Designing a minibinder against FabZ

A glutamate stands out among the mostly nonpolar helical residues at this site on FabZ, the 3-hydroxyacyl-[acyl-carrier-protein] dehydratase of Colwellia psychrerythraea. The site also takes in several loops and a β-strand that offers backbone hydrogen bonds. All structures and binding effects described here come from computation, and none has been tested by experiment.

Target sequence: METVKKPIDLNEIKTLIPHRYPMLLVDKVIDHEPGKTLHAIKNVTINEPVFTGHFPELAIFPGVLILEALAQATGILGFKSTEGRGDNEMYLFASIDKAKFKKPVLPGDTMHLHVEFLKERRGMWKFYGEARVDGKVVCSADLMCARRPL

Starting binder, 75 residues: GIKIRMIAKLDKNTFFFTAELPDNSFVLGQVKYKDGKIVEPSFILLGANRELTEEEKKEIEKKALEKIEEFLKFQ

Co-folded model of the target and the binder:
Amino acid sequence: METVKKPIDLNEIKTLIPHRYPMLLVDKVIDHEPGKTLHAIKNVTINEPVFTGHFPELAIFPGVLILEALAQATGILGFKSTEGRGDNEMYLFASIDKAKFKKPVLPGDTMHLHVEFLKERRGMWKFYGEARVDGKVVCSADLMCARRPL
Amino acid sequence: GIKIRMIAKLDKNTFFFTAELPDNSFVLGQVKYKDGKIVEPSFILLGANRELTEEEKKEIEKKALEKIEEFLKFQ
């Protein structure tokens, strides 16, 4: 009935996508099913570097970083779904459409990143993604991740 | 060089992007796209204790425009 969870820790995440501090925004993967879905988290803290400038009197996690976190989650699912079909192909670029922001994300929130694999063509992966806080959707988008060969 | 890592269309005219600079710092960008041009650019630099130079801003804007136009054509 219930499937065994397949988590991915930070050390493995770093082998799957090239992002590093301060732009690596996926803390860990709670569970994933290759070719289908991935559930990851990003804990948003007051110590995020963006809060030195966004905004000095009111810390709000920028919508652009919510989308970046979703893009990274889709990259992880994409590589897990294709077993990294070219050892030298890496996540290079994400394009995002139909982004909707429903609630602000604040320090103290845990973003739950839920992404669903839709299709793949020639190294382009298409996904649907949601970020949730306290069980409520705060952001949704259509995402496409592209890779380039060396 | 400067690499655009993500581009997102927020509404008819508004785009977010993220960019990686050669010194491994990052830019969060918001721009409007109107009549084939970027207007009202806004950038936040992360991972460096400095400000963007005018040359960096121009290059970021040029790269963002290229990605926006690619986004619109590909979709």

The binder's first strand pairs with the target strand, with Arg5, Ile7 and Lys9 making backbone hydrogen bonds to target Ala94 and Ile96. Its second and third strands face target Met23, Val64 and the glutamate, Glu68, while its helix lies over target Phe93 and Asp97. Every substitution is in the binder, and each candidate is compared with the baseline, the best design so far.

1. Ile4 to Leu, Ile7 to Val and Lys9 to Arg together leave predicted binding about the same. On the first strand, Leu4 still meets target Phe93, and Val7 keeps the side-chain and backbone contacts of isoleucine. Arg9 adds a salt bridge to target Asp97, while binder Leu28 loses touch with target Met23. The changes may be individually minor or may cancel, and none is kept.

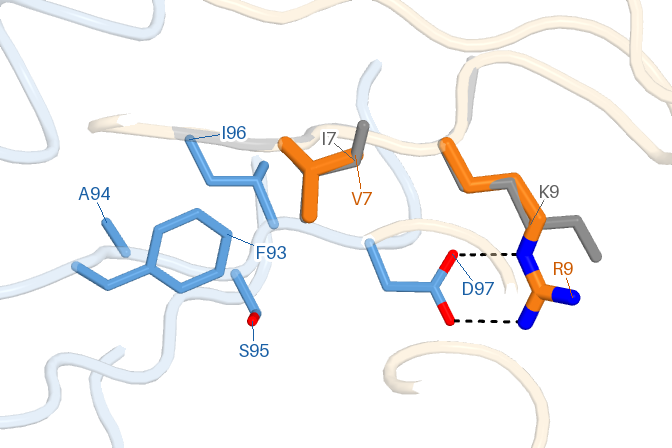
Ile7 to Val and Lys9 to Arg beside target Phe93 through Asp97, with old side chains gray, new ones orange and target residues blue. Dashes in these pictures mark polar contacts in a single prediction; the discussion ignores those that don't recur across predictions.

2. Ala8 to Arg is predicted to weaken binding greatly. The first-strand alanine rests against target Ile96, whereas arginine forms a salt bridge with target Glu68. The binder shifts and gains some contacts elsewhere, but Arg5 loses its backbone pairing with target Ala94, and Met6 leaves target Leu67 and Glu68. The long side chain probably cannot fit without displacing the strand. Ala8 stays.

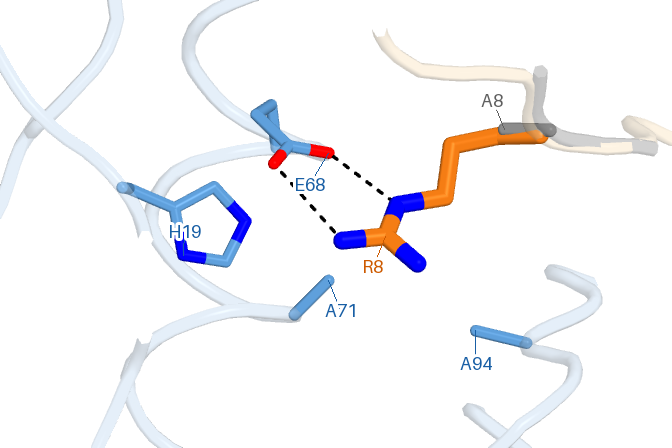
Ala8 to Arg, with the old binder laid onto the new pose, near target His19, Glu68, Ala71 and Ala94.

3. Phe26 to Trp comes out ahead in the prediction. On the third strand, phenylalanine touches target Pro22 and Met23; tryptophan keeps Met23 and exchanges Pro22 for His19. Its larger ring system plausibly covers this loop surface better. This candidate becomes the baseline.

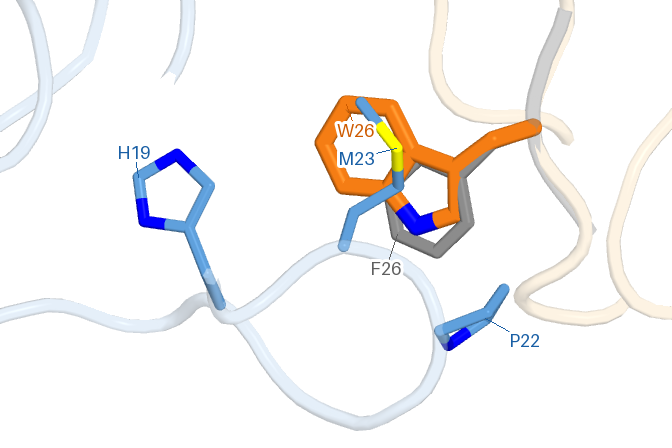
Phe26 to Trp with target His19, Pro22 and Met23.

4. Combining Ile4 to Tyr, Arg5 to Met and Trp26 to Phe puts the candidate far behind in the prediction. Tyr4 makes fuller contact with target Phe93, but binder Lys67 loses that ring. Met5 keeps its backbone pairing and touches target His19, yet gives up the hydrogen bond to the backbone of target Leu92. Phe26 returns from His19 to Pro22. That reversal probably accounts for some of the loss, although the individual shares are unknown. The baseline stands.

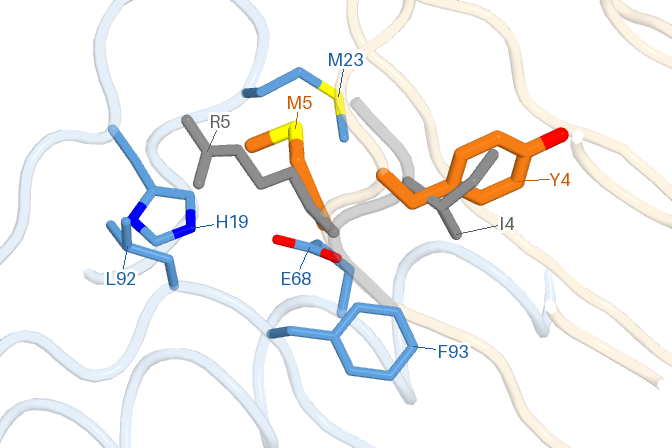
Arg5 to Met and Ile4 to Tyr near target His19, Met23, Glu68, Leu92 and Phe93.

5. Ile4 to Arg is predicted to weaken binding. Isoleucine only grazes target Phe93 in the baseline, and arginine lies against it more fully, but neighboring binder Arg5 loses its hydrogen bond to target Leu92. Placing two positive charges so close may be unfavorable, though the contacts do not settle the cause. Ile4 is retained.

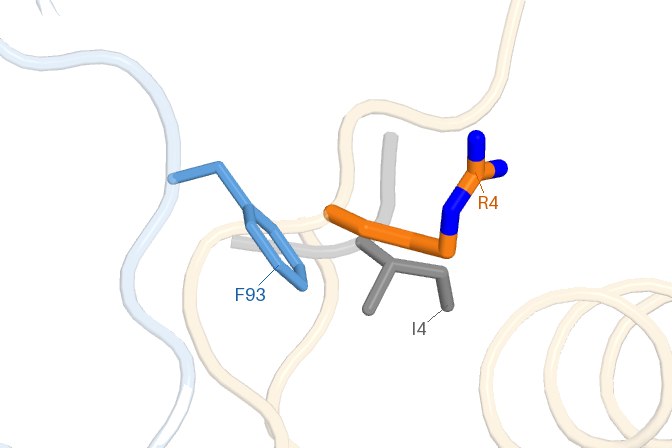
Ile4 to Arg beside target Phe93.

6. With Glu70 to Met, the prediction is essentially unchanged. Neither side chain at this position in the binder's helix holds a steady contact with the target, so exchanging a charge for a nonpolar group has little to act on. Glu70 stays.

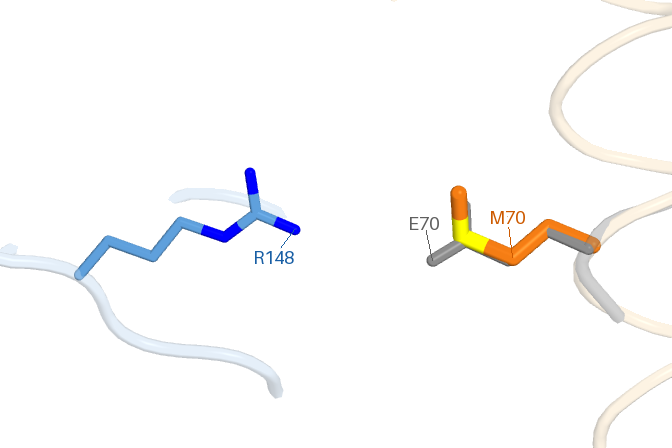
Glu70 to Met with target Arg148.

7. Lys9 to Arg, now on its own, comes out level with the baseline in the prediction. The backbone hydrogen bond to target Ile96 persists, and the salt bridge to target Asp97 appears again. Such a pair may gain little because both charges give up favorable interactions with water to form it. The substitution is not kept.

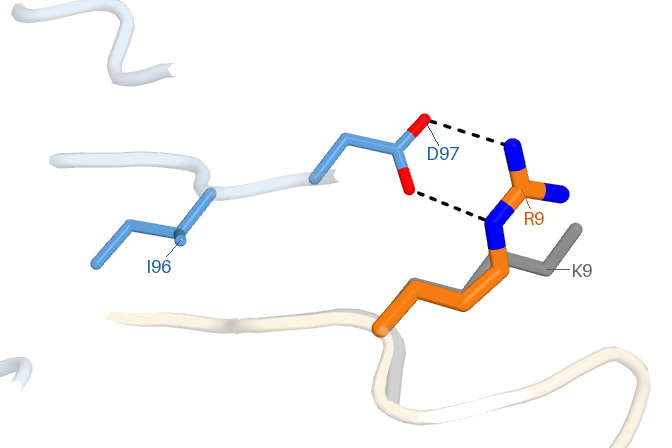
Lys9 to Arg with target Ile96 and Asp97.

8. Ile7 to Phe, Phe17 to Ile and Thr18 to Asn are together predicted to weaken binding sharply. Phe7 preserves strand pairing and contact with target Phe93 but loses Ser95. On the second strand, Ile17 gives up a faint contact with target Val64, and Asn18 hydrogen-bonds to target Glu68 without threonine's close fit against it and Met23. Binder Arg5 and Phe71 also lose contacts. Poorer packing is a plausible cause, but no single substitution can be blamed, and all are discarded.

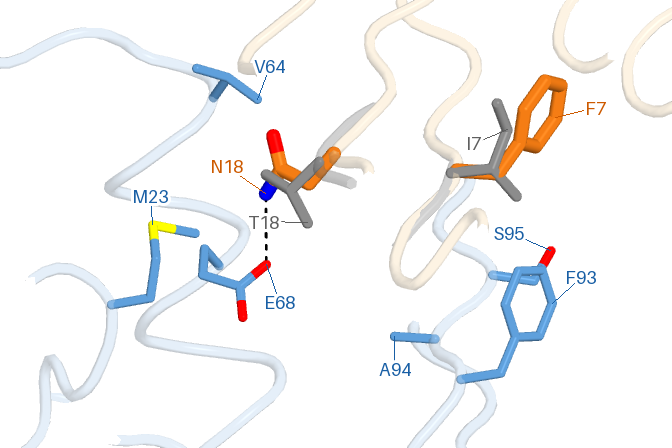
Ile7 to Phe and Thr18 to Asn among target Met23, Val64, Glu68, Phe93, Ala94 and Ser95.

9. Ile44 to Met makes no appreciable difference to predicted binding. Isoleucine on the fifth strand touches target His54, and the longer methionine also reaches Val50 and Gly53. The added contact may be too superficial to repay the cost of restraining a flexible side chain. Ile44 remains.

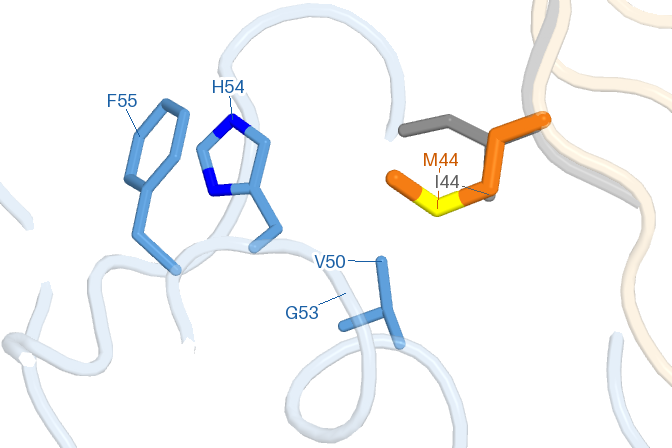
Ile44 to Met with target Val50, Gly53, His54 and Phe55.

10. The candidate carrying Met6 to Trp, Ala8 to Met and Gln75 to Asn falls far behind in the prediction. In the baseline, Met6 nestles among target Leu67, Glu68 and Ile96, Ala8 meets Ile96, and the terminal Gln75 brushes target Asp97. The candidate cannot be placed reliably, so its contacts are unknown. Enlarging two inward-facing residues on the paired strand may overcrowd the interface. Nothing is carried forward.

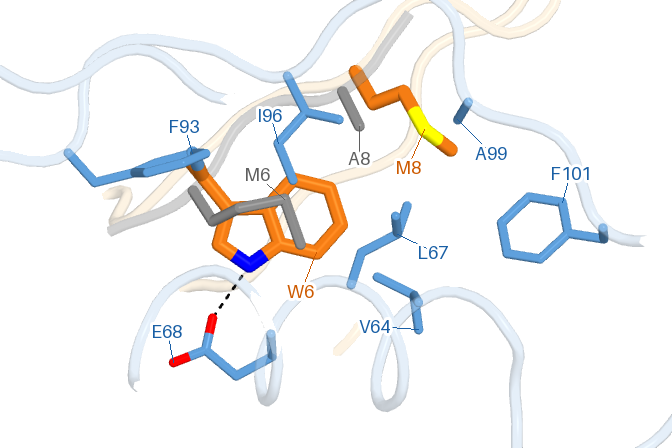
Met6 to Trp and Ala8 to Met near target Val64, Leu67, Glu68, Phe93, Ile96, Ala99 and Phe101.

11. Lys67 to Tyr neither gains nor loses ground in the prediction. From the binder's helix, both side chains lie against target Phe93, suggesting that lysine's hydrocarbon stem serves about as well as a ring. Binder Arg5 loses its hydrogen bond to target Leu92 with no evident net cost. Lys67 stays.

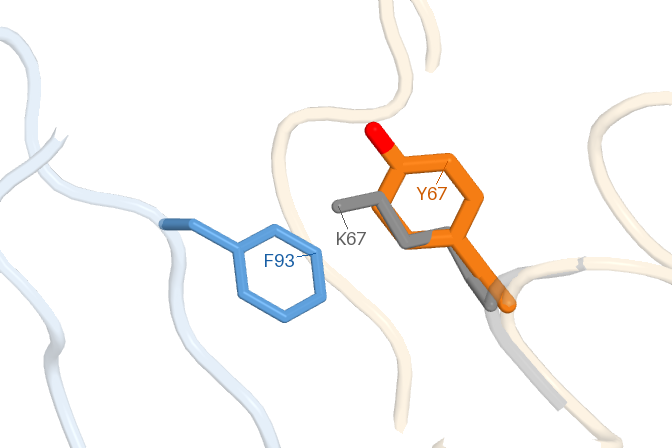
Lys67 to Tyr beside target Phe93.

12. Phe17 to Leu leaves predicted binding much as it was. Both residues make only glancing contact with target Val64, and binder Ile7 slips away from target Ser95. The ring at position 17 appears to contribute little to the interface. The baseline is unchanged.

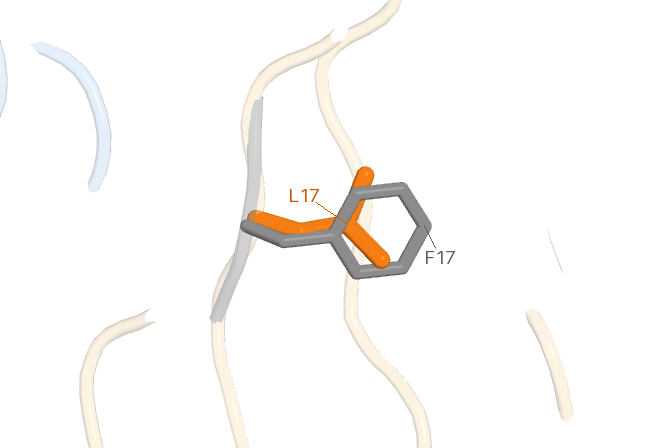
Phe17 to Leu, with no target residue close enough to be drawn.

13. For Met6 to Phe, the prediction is much weaker binding. The ring keeps methionine's neighbors, target Leu67, Glu68 and Ile96, and adds Val64 and Ala94. Elsewhere, however, binder Arg5 loses its hydrogen bond to target Leu92, Thr18 its close fit against target Glu68, and Trp26 its contact with target His19. A rigid ring probably pushes the surfaces apart where methionine can bend to fit. Met6 is retained.

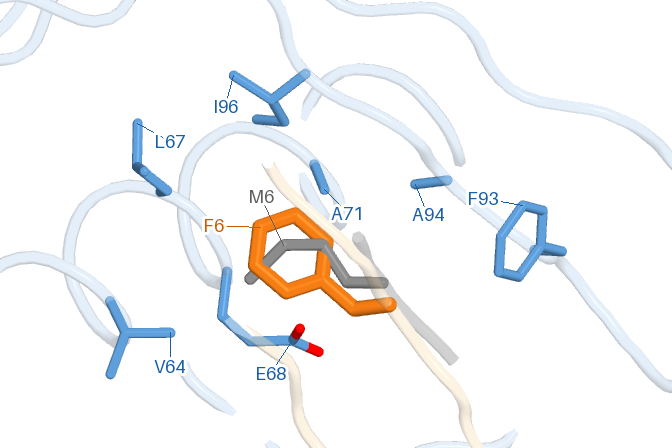
Met6 to Phe among target Val64, Leu67, Glu68, Ala71, Phe93, Ala94 and Ile96.

14. Leu10 to Val, Phe16 to Tyr and Ile38 to Val are jointly predicted to strengthen binding. Val10, on the first strand, still touches target Phe101, and Tyr16, on the second, still covers target Gly63, Val64 and Phe101. Position 38, on the fourth strand, has no steady target contact before or after. The unchanged partners do not explain the gain; a subtler fit or valine's preference for strands could contribute. All three substitutions enter the baseline.

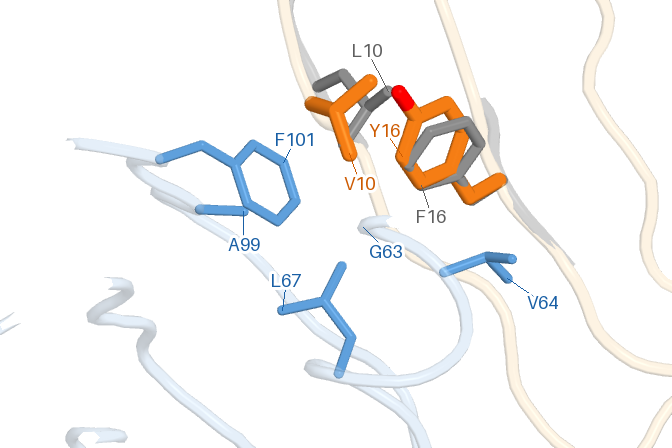
Phe16 to Tyr and Leu10 to Val with target Gly63, Val64, Leu67, Ala99 and Phe101.

15. Gln75 to Phe ends up roughly even with the baseline in the prediction. Glutamine merely brushes target Asp97, whereas the ring lies against Ser95, Asp97 and Met144. A chain terminus is often mobile, which may limit the value of these contacts. Gln75 stays.

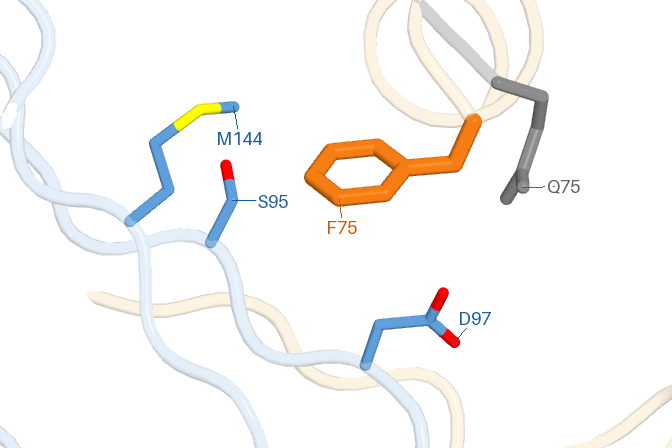
Gln75 to Phe with target Ser95, Asp97 and Met144.

16. Phe71 to Tyr has little effect on predicted binding. This helix residue trades its packing against target Ile96 and Asp97 for a hydrogen bond to Asp97. The two kinds of interaction seem to be of similar worth here, and Phe71 is retained.

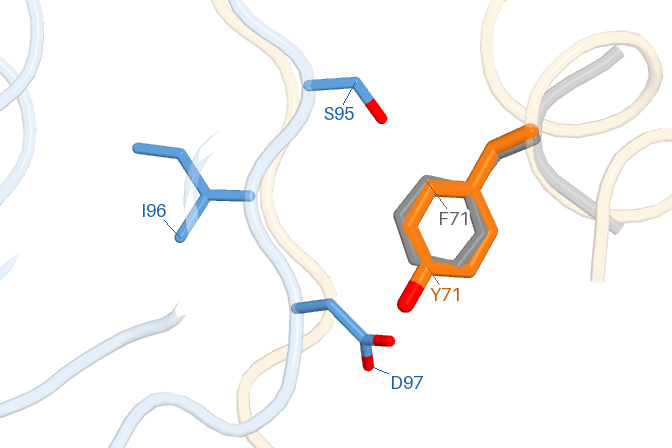
Phe71 to Tyr beside target Ser95, Ile96 and Asp97.

17. Arg5 to His yields about the same predicted binding. Histidine loses the hydrogen bond to target Leu92 but preserves the backbone pairing with Ala94. As in candidate 11, the Leu92 bond appears dispensable, so its loss alone is unlikely to explain candidate 5. Arg5 stays.

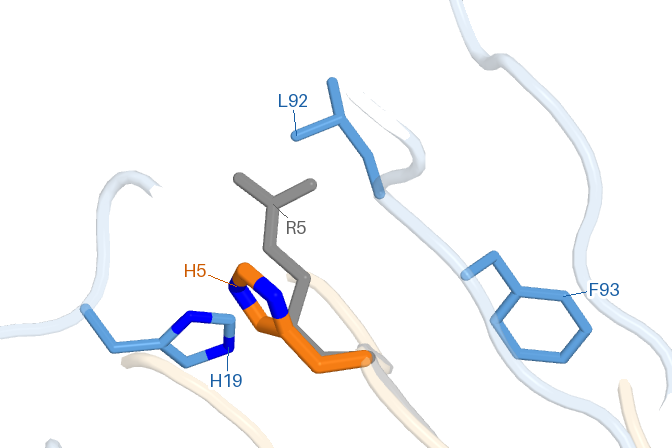
Arg5 to His with target His19, Leu92 and Phe93.

18. Thr18 to Met comes out behind in the prediction. Methionine keeps contact with target Met23 and Glu68 and extends to Val64 and Leu65, but it cannot replace threonine's hydrogen bond to Glu68. Binder Leu46 also takes over from Leu28 against Met23. Covering a carboxylate while removing its partner is probably costly. Since Asn18 kept the bond in the unsuccessful candidate 8, shape may matter too. Thr18 remains.

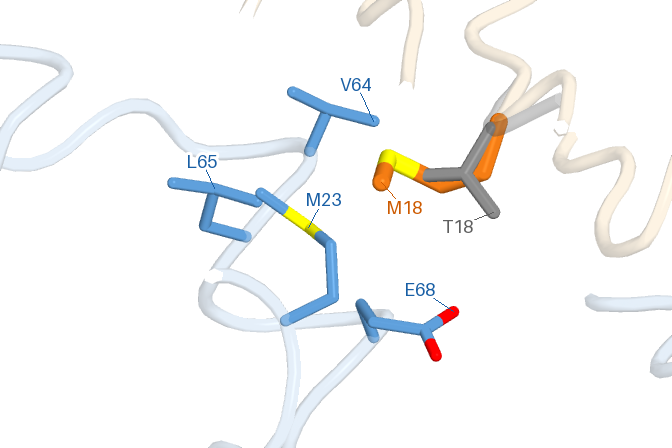
Thr18 to Met among target Met23, Val64, Leu65 and Glu68.

19. Met6 to Ile, Ile44 to Val and Lys67 to Arg together are predicted to weaken binding. Ile6 keeps target Leu67, Glu68 and Ile96 but loses Ala94, and Val44 no longer reaches target Val50. Arg67 leaves target Phe93 to hydrogen-bond with the backbone of Ala94, while binder Ile7 also loses Phe93. The diminished nonpolar contact may outweigh the new bond, though the effects cannot be separated. The baseline stands.

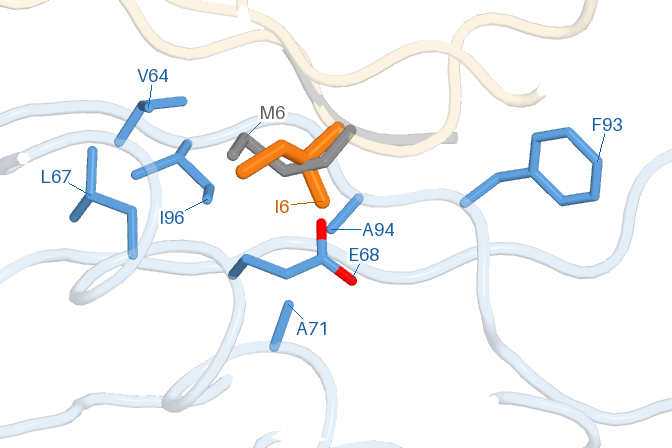
Met6 to Ile among target Val64, Leu67, Glu68, Ala71, Phe93, Ala94 and Ile96.

The best design is candidate 14, which carries Phe26 to Trp along with Leu10 to Val, Phe16 to Tyr and Ile38 to Val. It comes out far ahead of the starting binder in the prediction, and its interface is modeled with confidence.

Final binder: GIKIRMIAKVDKNTFYFTAELPDNSWVLGQVKYKDGKVVEPSFILLGANRELTEEEKKEIEKKALEKIEEFLKFQ

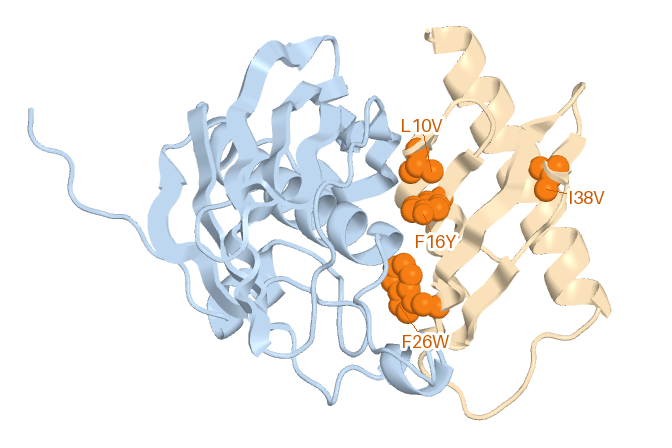
The whole final complex, with the target pale blue, the binder pale orange and side chains that differ from the start as orange spheres.

The predictions favor a binder whose residues 5, 7 and 9 pair through the backbone with target Ala94 and Ile96. Between them, they favor flexible methionine at position 6 and small alanine at position 8. Threonine at 18 suits target Glu68, combining a hydrogen bond with a compact shape, and tryptophan at 26 is preferred to phenylalanine against target His19 and Met23. Valine at 10 and tyrosine at 16 meet target Phe101, although their benefit is seen only as a set with Val38. Nonpolar contacts from Ile7, Leu28, Ile44, Leu46, Phe71 and the stem of Lys67 complete the interface.

The predictions argue against bulky rings at 6, long side chains at 8, arginine at 4 and methionine at 18. Added contacts at 9, 44 and 75 bring no clear predicted gain. What they favor is close fit at the center of the site, with the strand pairing left undisturbed.